The site on this Corynebacterium enoyl-CoA hydratase poses a problem of mixed chemistry. Its helices and loops present acidic and basic side chains among leucines, prolines and aromatic rings. A binder has to cover the nonpolar patches while accommodating the charged groups that it shields from water. All structures and outcomes here are computed, with no experimental check.

Target sequence: MGVDVFREGSVGVVVLNHPEKRNAIRAEVATAVTRGIHSLLDQQVRAILIRGEGPAFCAGADLSGAVYGDDFWPAMRDMLHAILDAPVPVIADVQGPAVGAGCQILLACDLRVFGPDALVWVPLAQHGFALDFWTHERARELMGGAMARNVFLAGAKVDAQQAAAIGFATLIGDATTALDFATTVAAQAPLSMEHSKRVFNSPDLSQQPELEAQIPGIWASEDAAEARRARSEKRAPQFHGR

Starting binder, a 75-residue helical miniprotein: MLKEVAKLFVKAYNELDKYAQAKIEKKAIEEFKKLGGNKETVEELIKEIEESMKKEPASKYRTKRLVRALRFKFK

Predicted starting complex, target first:
């Protein structure tokens, strides 16, 4: 319990469903998200939407009790890896607060839809906590250096309007809007989406030459030809990842 | 010896930070080349990597990515 996984057409949906704890993350929740993502990928979904049940997206790590176990960070890391490594876009439907570990989920995602009441908050300095290098570097990449410093040093909250203005949120909308957006993304060419995501997320030495070598094949794909036909025929294309 | 190189690749691909990953990966490639790494021995390295990662189902897509990159580099 705590994570629901299902499909809406070509979109895989992962729901953090522990609203009484505002979807706080424990190791077993992180592991369930990882397994859910892999199950959806095995079903060949074209995009994944991550959302939270209730008034918060995710209020952070569940630090109840004196010890949250040696397995928390490895499980959290594996979940963030599952999001980053997925060969499809992963979209966060951010309704309400995304705090601490909730922000880390957003940072791992490729795209974000912010509800009107969404906010990002990382009260690190307020609580005397520290987070890892990847979290800071990813925040700098996705929010810009100034906004990342406002959040991590000053404890600033980023709302939907600010997130949209800086490009951190793709658009502002409710849960229906987020699903419609994910459906639109899922209809795009899978080879192109996977290639761009891998280029953005890959280390530069061993993978970039192989990623560059893929480009001619993508241009020559059946999907690229279908896109040209569909445009000429004034219809929506149907892509098959070939 | 290939097992130790394989462990470096596994360590690299467990990094969330792509710059740290690239640094460890560069070292792993250098160590593989010191062992006489080539097209034939890269398949032995891949087997060691796959064995090392099969305990972690979450690594499935990372492993595929690494294997493709290694085969491309040593083709």
């Amino acid at each position: 319990m705590g994570v629901d996984v299902f499909r809406e057409g070509s979109v895989g949906v992962v729901v953090l469903n522990h609203p009484e704890k505002r979807n706080a993350i424990r190791a077993e929740v992180a592991t369930a998200v990882t397994r859910g993502i892999h199950s959806l990928l095995d079903q060949q979904v074209r995009a994944i939407l991550i959302r939270g049940e209730g008034p918060a997206f995710c209020a952070g790590a569940d630090l109840s009790g004196a010890v949250y176990g040696d397995d928390f960070w490895p499980a959290m890391r594996d979940m963030l890896h599952a999001i980053l490594d997925a060969p499809v876009p992963v979209i966060a439907d951010v309704q309400g607060p995304a705090v601490g570990a909730g922000c880390q989920i957003l940072l791992a995602c490729d795209l974000r839809v912010f509800g009107p009441d969404a906010l990002v908050w990382v009260p690190l300095a307020q609580h005397g906590f520290a987070l890892d290098f990847w979290t800071h570097e990813r925040a700098r990449e996705l929010m810009g250096g100034a906004m990342a410093r406002n959040v991590f040093l000053a404890g600033a909250k980023v709302d939907a309007q600010q997130a949209a203005a800086i490009g951190f949120a793709t658009l502002i909308g409710d849960a229906t809007t987020a699903l419609d957006f994910a459906t639109t993304v899922a209809a795009q060419a899978p080879l192109s989406m996977e290639h761009s995501k891998r280029v953005f997320n890959s280390p530069d030495l061993s993978q970039q030459p192989e990623l560059e070598a893929q480009i001619p094949g993508i241009w020559a794909s059946e999907d690229a030809a279908e896109a040209r036909r569909a445009r000429s025929e004034k219809r929506a294309p149907q892509f098959h990842g070939r | 010896m290939l097992k130790e190189v394989a462990k470096l690749f596994v360590k690299a691909y467990n990094e969330l930070d792509k710059y740290a990953q690239a640094k460890i990966e560069k070292k792993a490639i250098e160590e593989f080349k010191k062992l006489g790494g080539n097209k034939e021995t890269v398949e032995e390295l891949i087997k060691e990597i796959e064995e090392s990662m099969k305990k972690e189902p979450a690594s499935k897509y990372r492993t595929k990515r690494l294997v493709r990159a290694l085969r491309f580099k040593f083709k």

Each round makes one or more swaps in the reference, the best design so far. In the starting model, the binder's L16 sits against target R77, L80, H81 and W134. Its fourth helix runs from Y61, beside target H38 and L41, to F72, beside target P209.

## Round 1: Y13V, F72L

Checked in silico, Y13V with F72L looks like a downgrade. In the reference, the binder's Y13 (helix 1) hydrogen-bonds to target Q207, and its F72 (helix 4) covers target P209, E210 and A213. The variant cannot be placed reliably. Losing a hydroxyl and two broad rings may cost surface fit, but the effects cannot be separated.

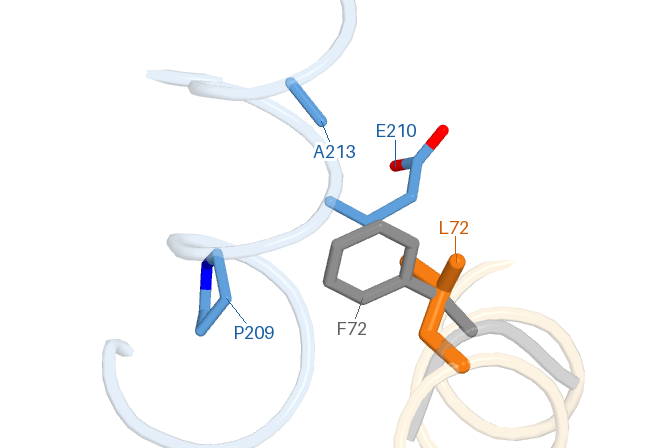
F72L laid onto the earlier design's pose near target P209, E210 and A213, with the old side chain gray, the new one orange and target residues blue. Each close-up shows one of several predicted models, with close polar atoms joined by dashes; the text goes by what most predictions agree on, which may be fewer bonds.

## Round 2: R62Y

The R62Y variant is predicted to bind the target worse. The binder's R62, on helix 4, lies against target H81 and forms a salt bridge with D85. Tyrosine cannot supply that positive charge, a plausible cause, although the variant's position is too uncertain to inspect.

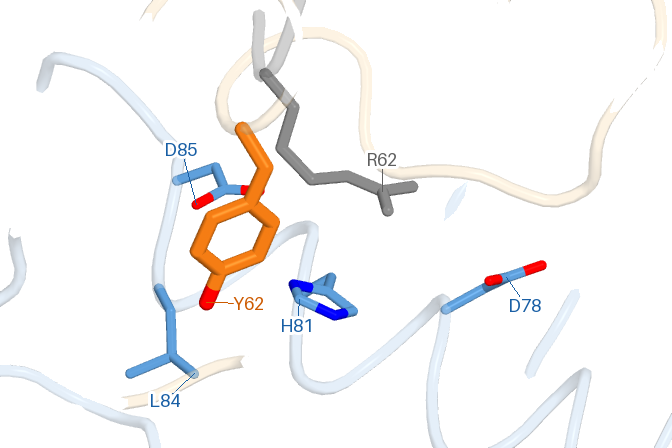
R62Y laid onto the earlier design's pose, with target D78, H81, L84 and D85.

## Round 3: Q21V

From what the model says, Q21V likely enhances binding. On helix 2, glutamine only grazes target P203, and valine makes no consistent contact. Elsewhere, the binder's Y13 gains hydrogen bonds to target D78 and H81, while its N14 and R62 lose contacts with H81. The benefit may therefore be indirect, through how the binder settles. Q21V is carried forward.

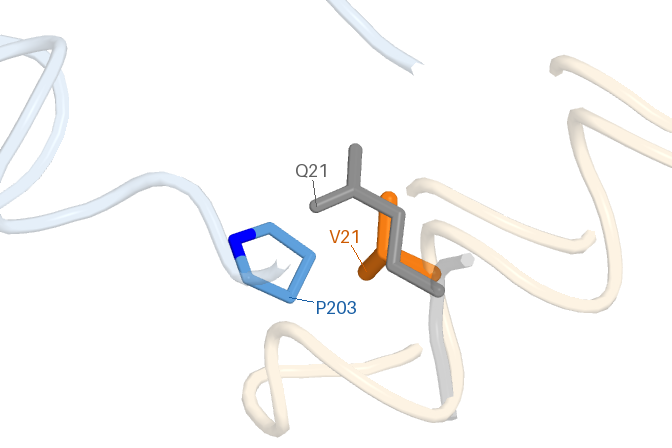
Q21V beside target P203.

## Round 4: E56D, Y61W

Carrying E56D and Y61W, the binder is predicted to underperform the reference. Its loop residue E56 pairs with target R77 but also sits near the like-charged D78. Its Y61 rests on target H38, L41 and P87 and hydrogen-bonds to D42. No dependable binding mode emerges for the variant. The shorter acid might miss R77, or the larger ring might fit poorly.

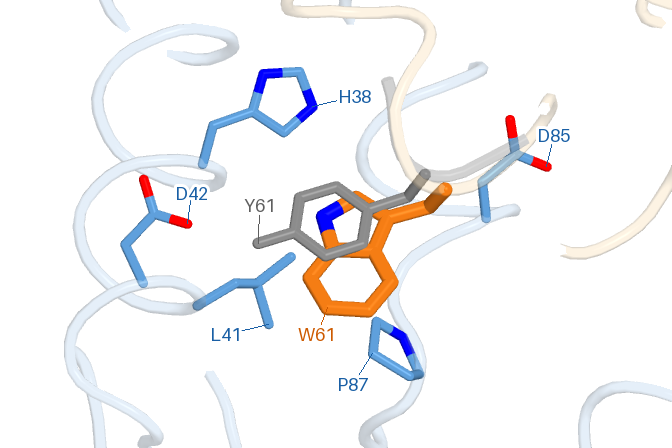
Y61W among target H38, L41, D42, D85 and P87.

## Round 5: R65Y

Relative to the reference, R65Y strengthens the predicted association. The arginine, on helix 4, forms a salt bridge with target D85 but presses against the positive R198. Tyrosine keeps the R198 contact without the charge and hydrogen-bonds to target E194 and the D85 backbone. Relieving repulsion while adding polar partners seems to outweigh the lost salt bridge and a few contacts lost elsewhere. R65Y joins the reference.

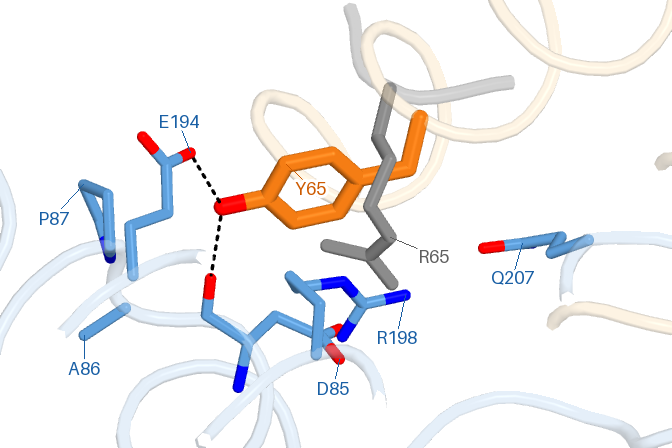
R65Y with target D85, E194, R198 and their neighbors.

## Round 6: N14D

In silico, N14D looks like a step down. The binder's N14, on helix 1, touches and hydrogen-bonds to target R77. Aspartate makes a salt bridge and a backbone hydrogen bond there, so the contacts do not explain the loss. Possibly the new charge is costly to take out of water, or unwelcome near target D78.

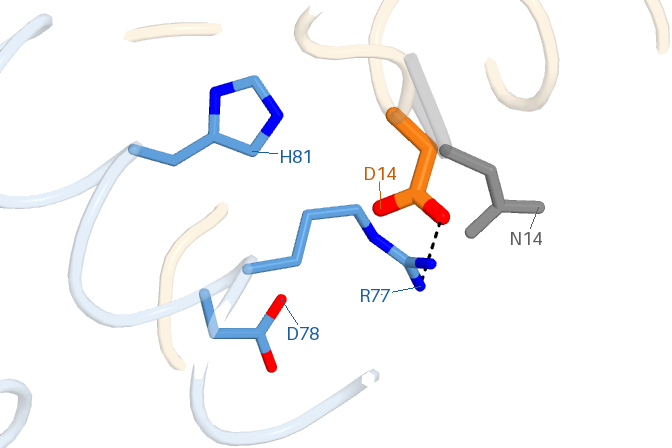
N14D near target R77, D78 and H81.

## Round 7: K18S

The K18S variant is expected to bind far worse. The binder's K18, on helix 2, reaches along target S202 and P203 and hydrogen-bonds to the F200 backbone. Serine merely brushes target E137, and the binder's R62 also loses a hydrogen bond to target H81. Lysine's long nonpolar stem and charged tip appear to do work that a short side chain cannot.

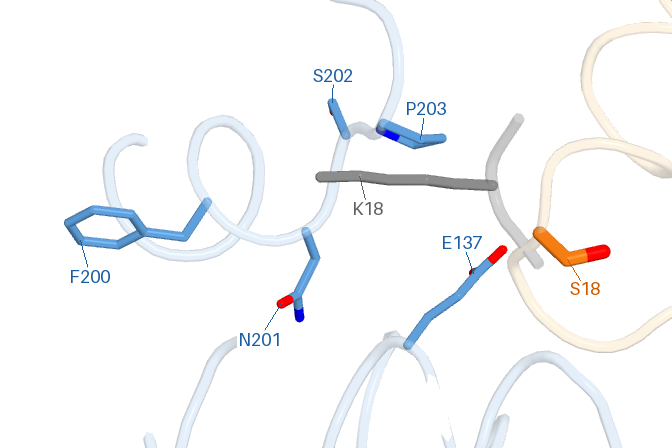
K18S with target E137, F200, N201, S202 and P203.

## Round 8: L16M, K18P, A58I, F72A

According to the model, L16M, K18P, A58I and F72A together likely diminish binding greatly. The swaps alter the binder's leucine among target W73, R77, L80, H81 and W134, and enlarge its loop alanine against target D78. They also remove the lysine's reach and the ring over target P209. The model cannot settle on a complex, and no single swap can be blamed.

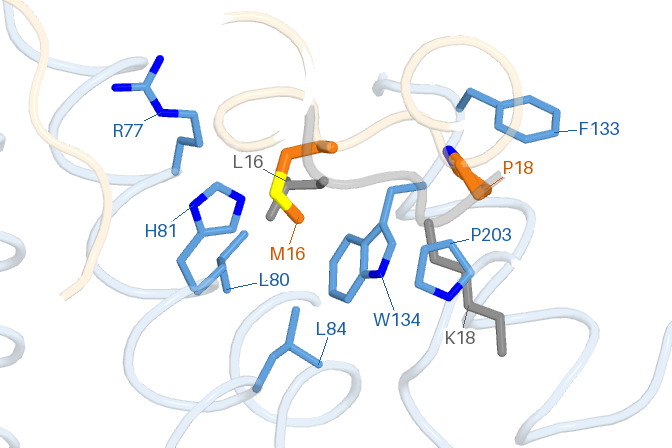
L16M and K18P near target R77, L80, H81, W134 and P203.

## Round 9: K18A, Y65Q

With K18A and Y65Q, the binder is expected to fall far short of the reference, and its placement is unreliable. Alanine cannot make lysine's side-chain bond to target F200, and glutamine lacks the ring that lies against target R198. Since shortening K18 alone is already very costly in round 7, this says little about Y65Q.

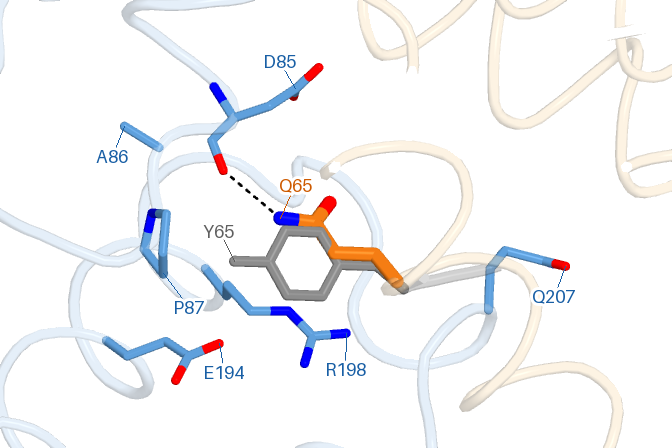
Y65Q with target D85, E194, R198 and their neighbors.

## Round 10: L16F, F72K

Compared with the reference, L16F plus F72K sharply weakens the predicted association. No trustworthy new contacts are available. Phenylalanine may be too bulky for the leucine's place between target L80 and W134, while lysine offers a flexible, charged chain where a ring covered target P209 and A213. Either or both could be responsible.

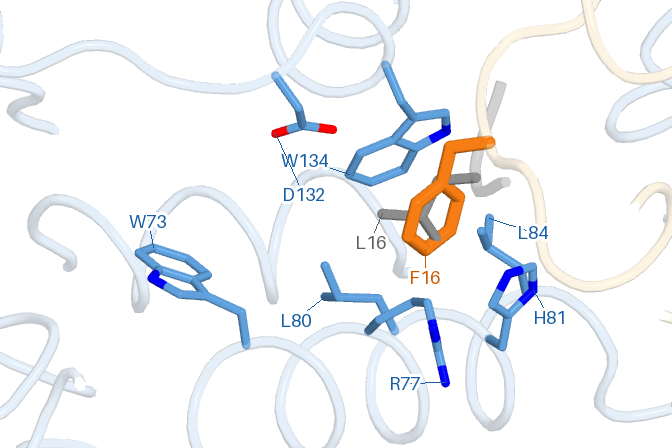
L16F among target W73, R77, L80, H81 and W134.

## Round 11: N14S, A58G

Checked computationally, N14S with A58G looks like an upgrade. Serine gives up asparagine's hydrogen bond and only skims target R77. Glycine trades alanine's contact with target D78 for faint ones with T34, H38 and D78, and the binder's K18 slips off target P203. These thinner contacts do not account for the gain, though smaller residues might let the binder sit more comfortably. Both swaps are kept, with their individual effects unknown.

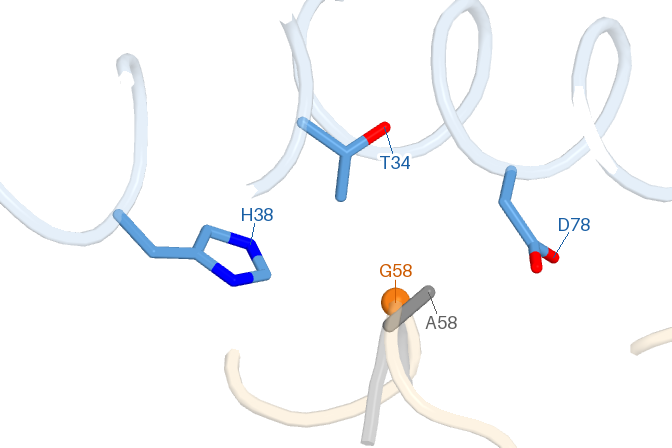
A58G near target T34, H38 and D78.

## Round 12: E25V, K27E, S52E, E56L

The variant with E25V, K27E, S52E and E56L is predicted to bind better. On helix 2, E25V trades a hydrogen bond to target S206 for glancing contact with D204 and S206. E56L gives up both the salt bridge to target R77 and the proximity to the like-charged D78. Binder positions 27 and 52 have no steady partner before or after.

Meanwhile, the binder's Y13 leaves target D78 and H81 to hydrogen-bond with D204 and Q207. That shift, or the removal of acids near target acids, could help, but no swap is isolated. All four are carried forward.

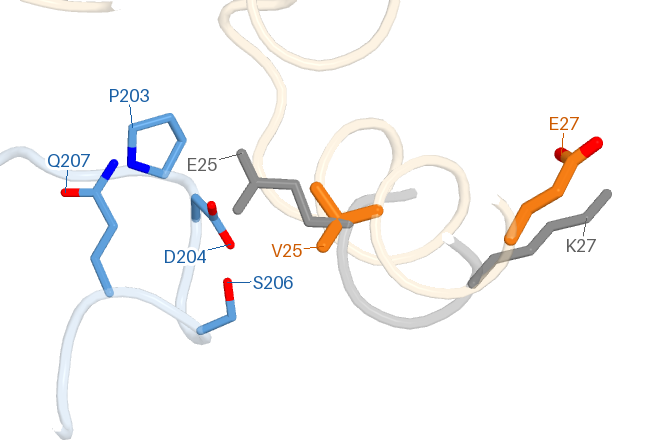
E25V and K27E with target P203, D204, S206 and Q207.

## Round 13: Y13F, Y61R

The model suggests that Y13F with Y61R greatly diminishes binding. Lacking a hydroxyl, the binder's F13 loses the bonds to target D204 and Q207 and rests on P203. Its R61 keeps target L41 and P87 but lets go of H38 and D85. Salt bridges from binder K60 to target D42 and binder K64 to target E194 also vanish, suggesting a wider disturbance that either swap might cause.

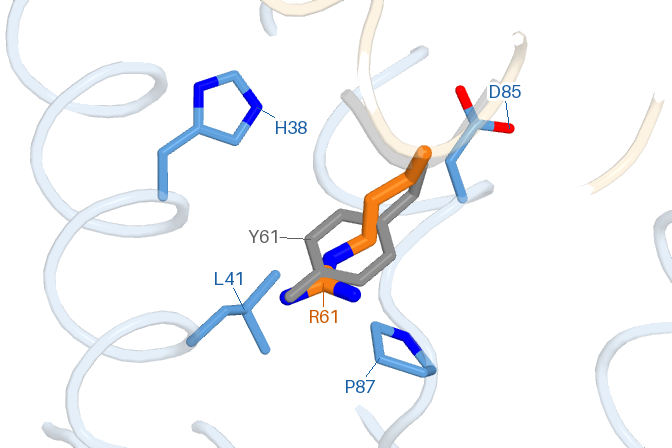
Y61R with target H38, L41, D85 and P87.

## Round 14: Y61N

Carrying Y61N, the binder is predicted to roughly match the reference. Asparagine retains contact with target D85 and P87 while giving up H38 and L41. The ring therefore seems dispensable, so its loss alone is unlikely to explain round 13. The reference keeps Y61.

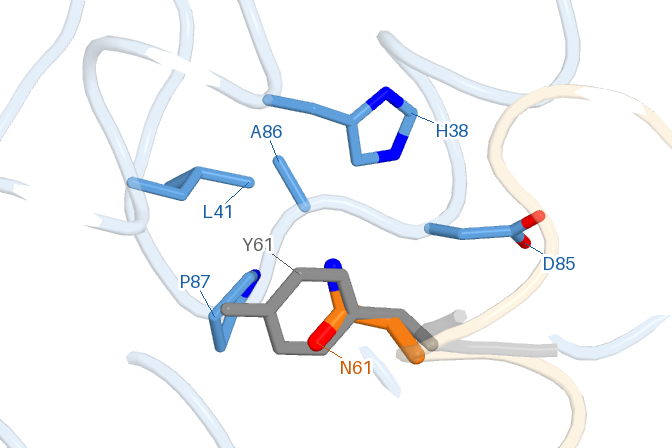
Y61N with target H38, L41, D85, A86 and P87.

## Round 15: E15P

Relative to the reference, E15P weakens the computed association. This loop glutamate has only marginal contact with target H81 and P203. Proline gains a backbone hydrogen bond to H81, and the binder's Y13 picks up target P203, so the contacts leave the loss unexplained. Proline may constrain the loop that presents the binder's L16.

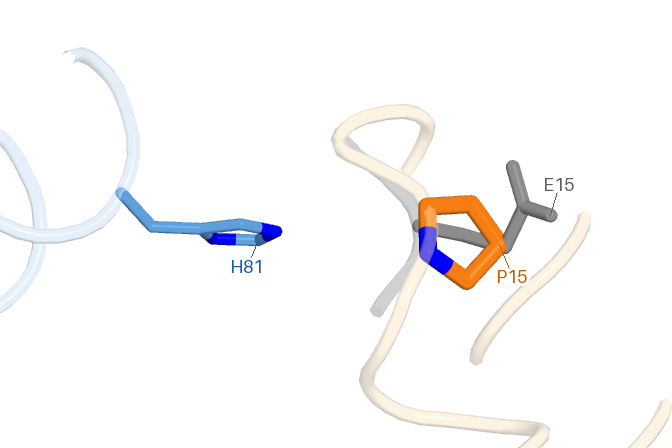
E15P beside target H81.

## Round 16: M1S

In silico, M1S looks like a wash. Neither residue at the binder's N-terminus makes a lasting contact with the target, which fits the neutral result. The reference stands.

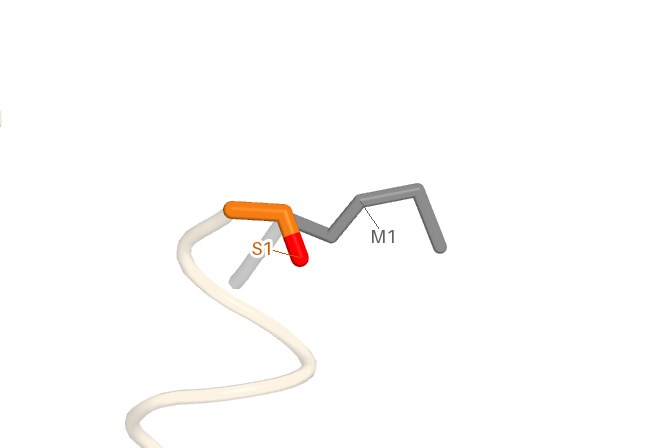
M1S, with no target residue close enough to draw.

## Round 17: E48L

The E48L variant is expected to bind about equally well. Neither side chain engages the target from this spot on helix 3. The binder's K18 gains a salt bridge with target E137, with no evident benefit, and the swap is not kept.

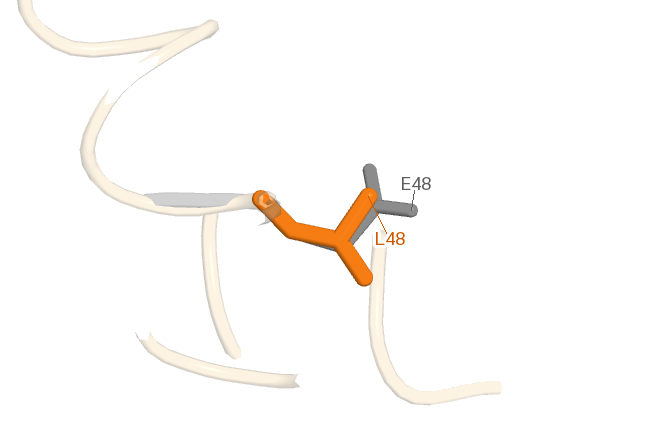
E48L, with no target residue near enough to show.

## Round 18: E51K

By the model's account, E51K likely has little effect on binding. This helix 3 position has no regular target partner with either charge, which may be why reversal is tolerated. The reference is unchanged.

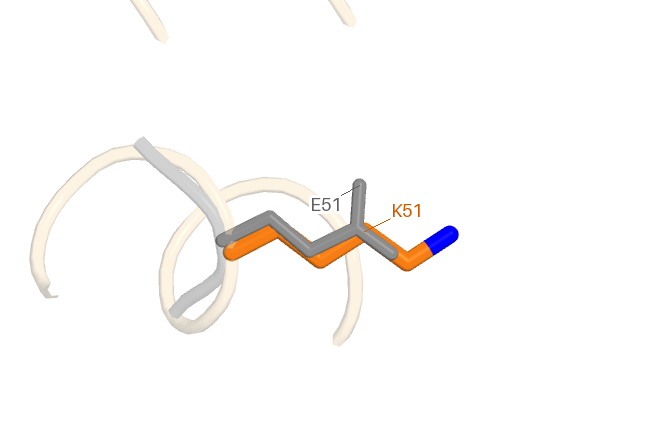
E51K, too far from the target for any of its residues to be drawn.

## The resulting design

The best design comes from round 12 and carries N14S, Q21V, E25V, K27E, S52E, E56L, A58G and R65Y. It is predicted to bind far better than the start, with a confidently modelled interface.

Final binder: MLKEVAKLFVKAYSELDKYAVAKIVKEAIEEFKKLGGNKETVEELIKEIEEEMKKLPGSKYRTKYLVRALRFKFK

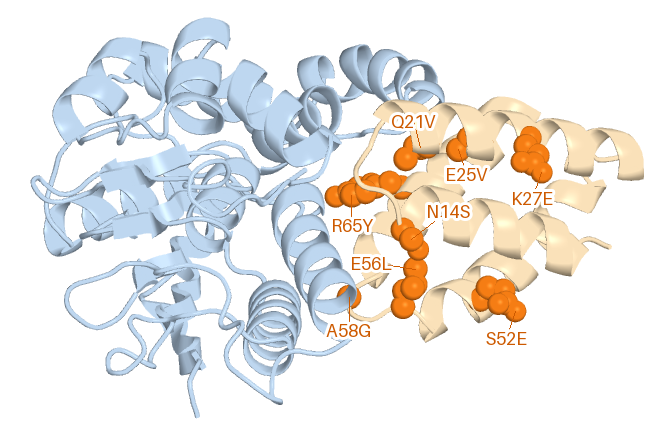
The whole final complex, with the target pale blue, the binder pale orange and side chains that differ from the start as orange spheres.

## What this target wants

The clearest evidence comes from single swaps. The predictions favor a long lysine at binder position 18, near target P203, and arginine at 62, paired with target D85. At 65 they favor tyrosine, which lies against target R198 without like-charge repulsion and hydrogen-bonds to E194. Valine at 21 is also preferred, perhaps indirectly.

The modelled interface further rests on leucine at 16, among target W73, L80 and W134, phenylalanine at 72, over target P209 and A213, and tyrosine at 13, bonded to target D204 and Q207. These are worth keeping, though each is changed only in combination. The binder's K60 and K64 complement target D42 and E194. Small residues at 14 and 58 are favored as a pair, as are the round 12 swaps as a set. Position 61 accepts tyrosine or asparagine, and 1, 48 and 51 tolerate the swaps tried.

The predictions argue against shortening 18, replacing arginine with tyrosine at 62, and placing aspartate at 14 or proline at 15. On this mixed surface, they favor charges that suit their whole neighborhood, since a new salt bridge alone does not ensure a better design.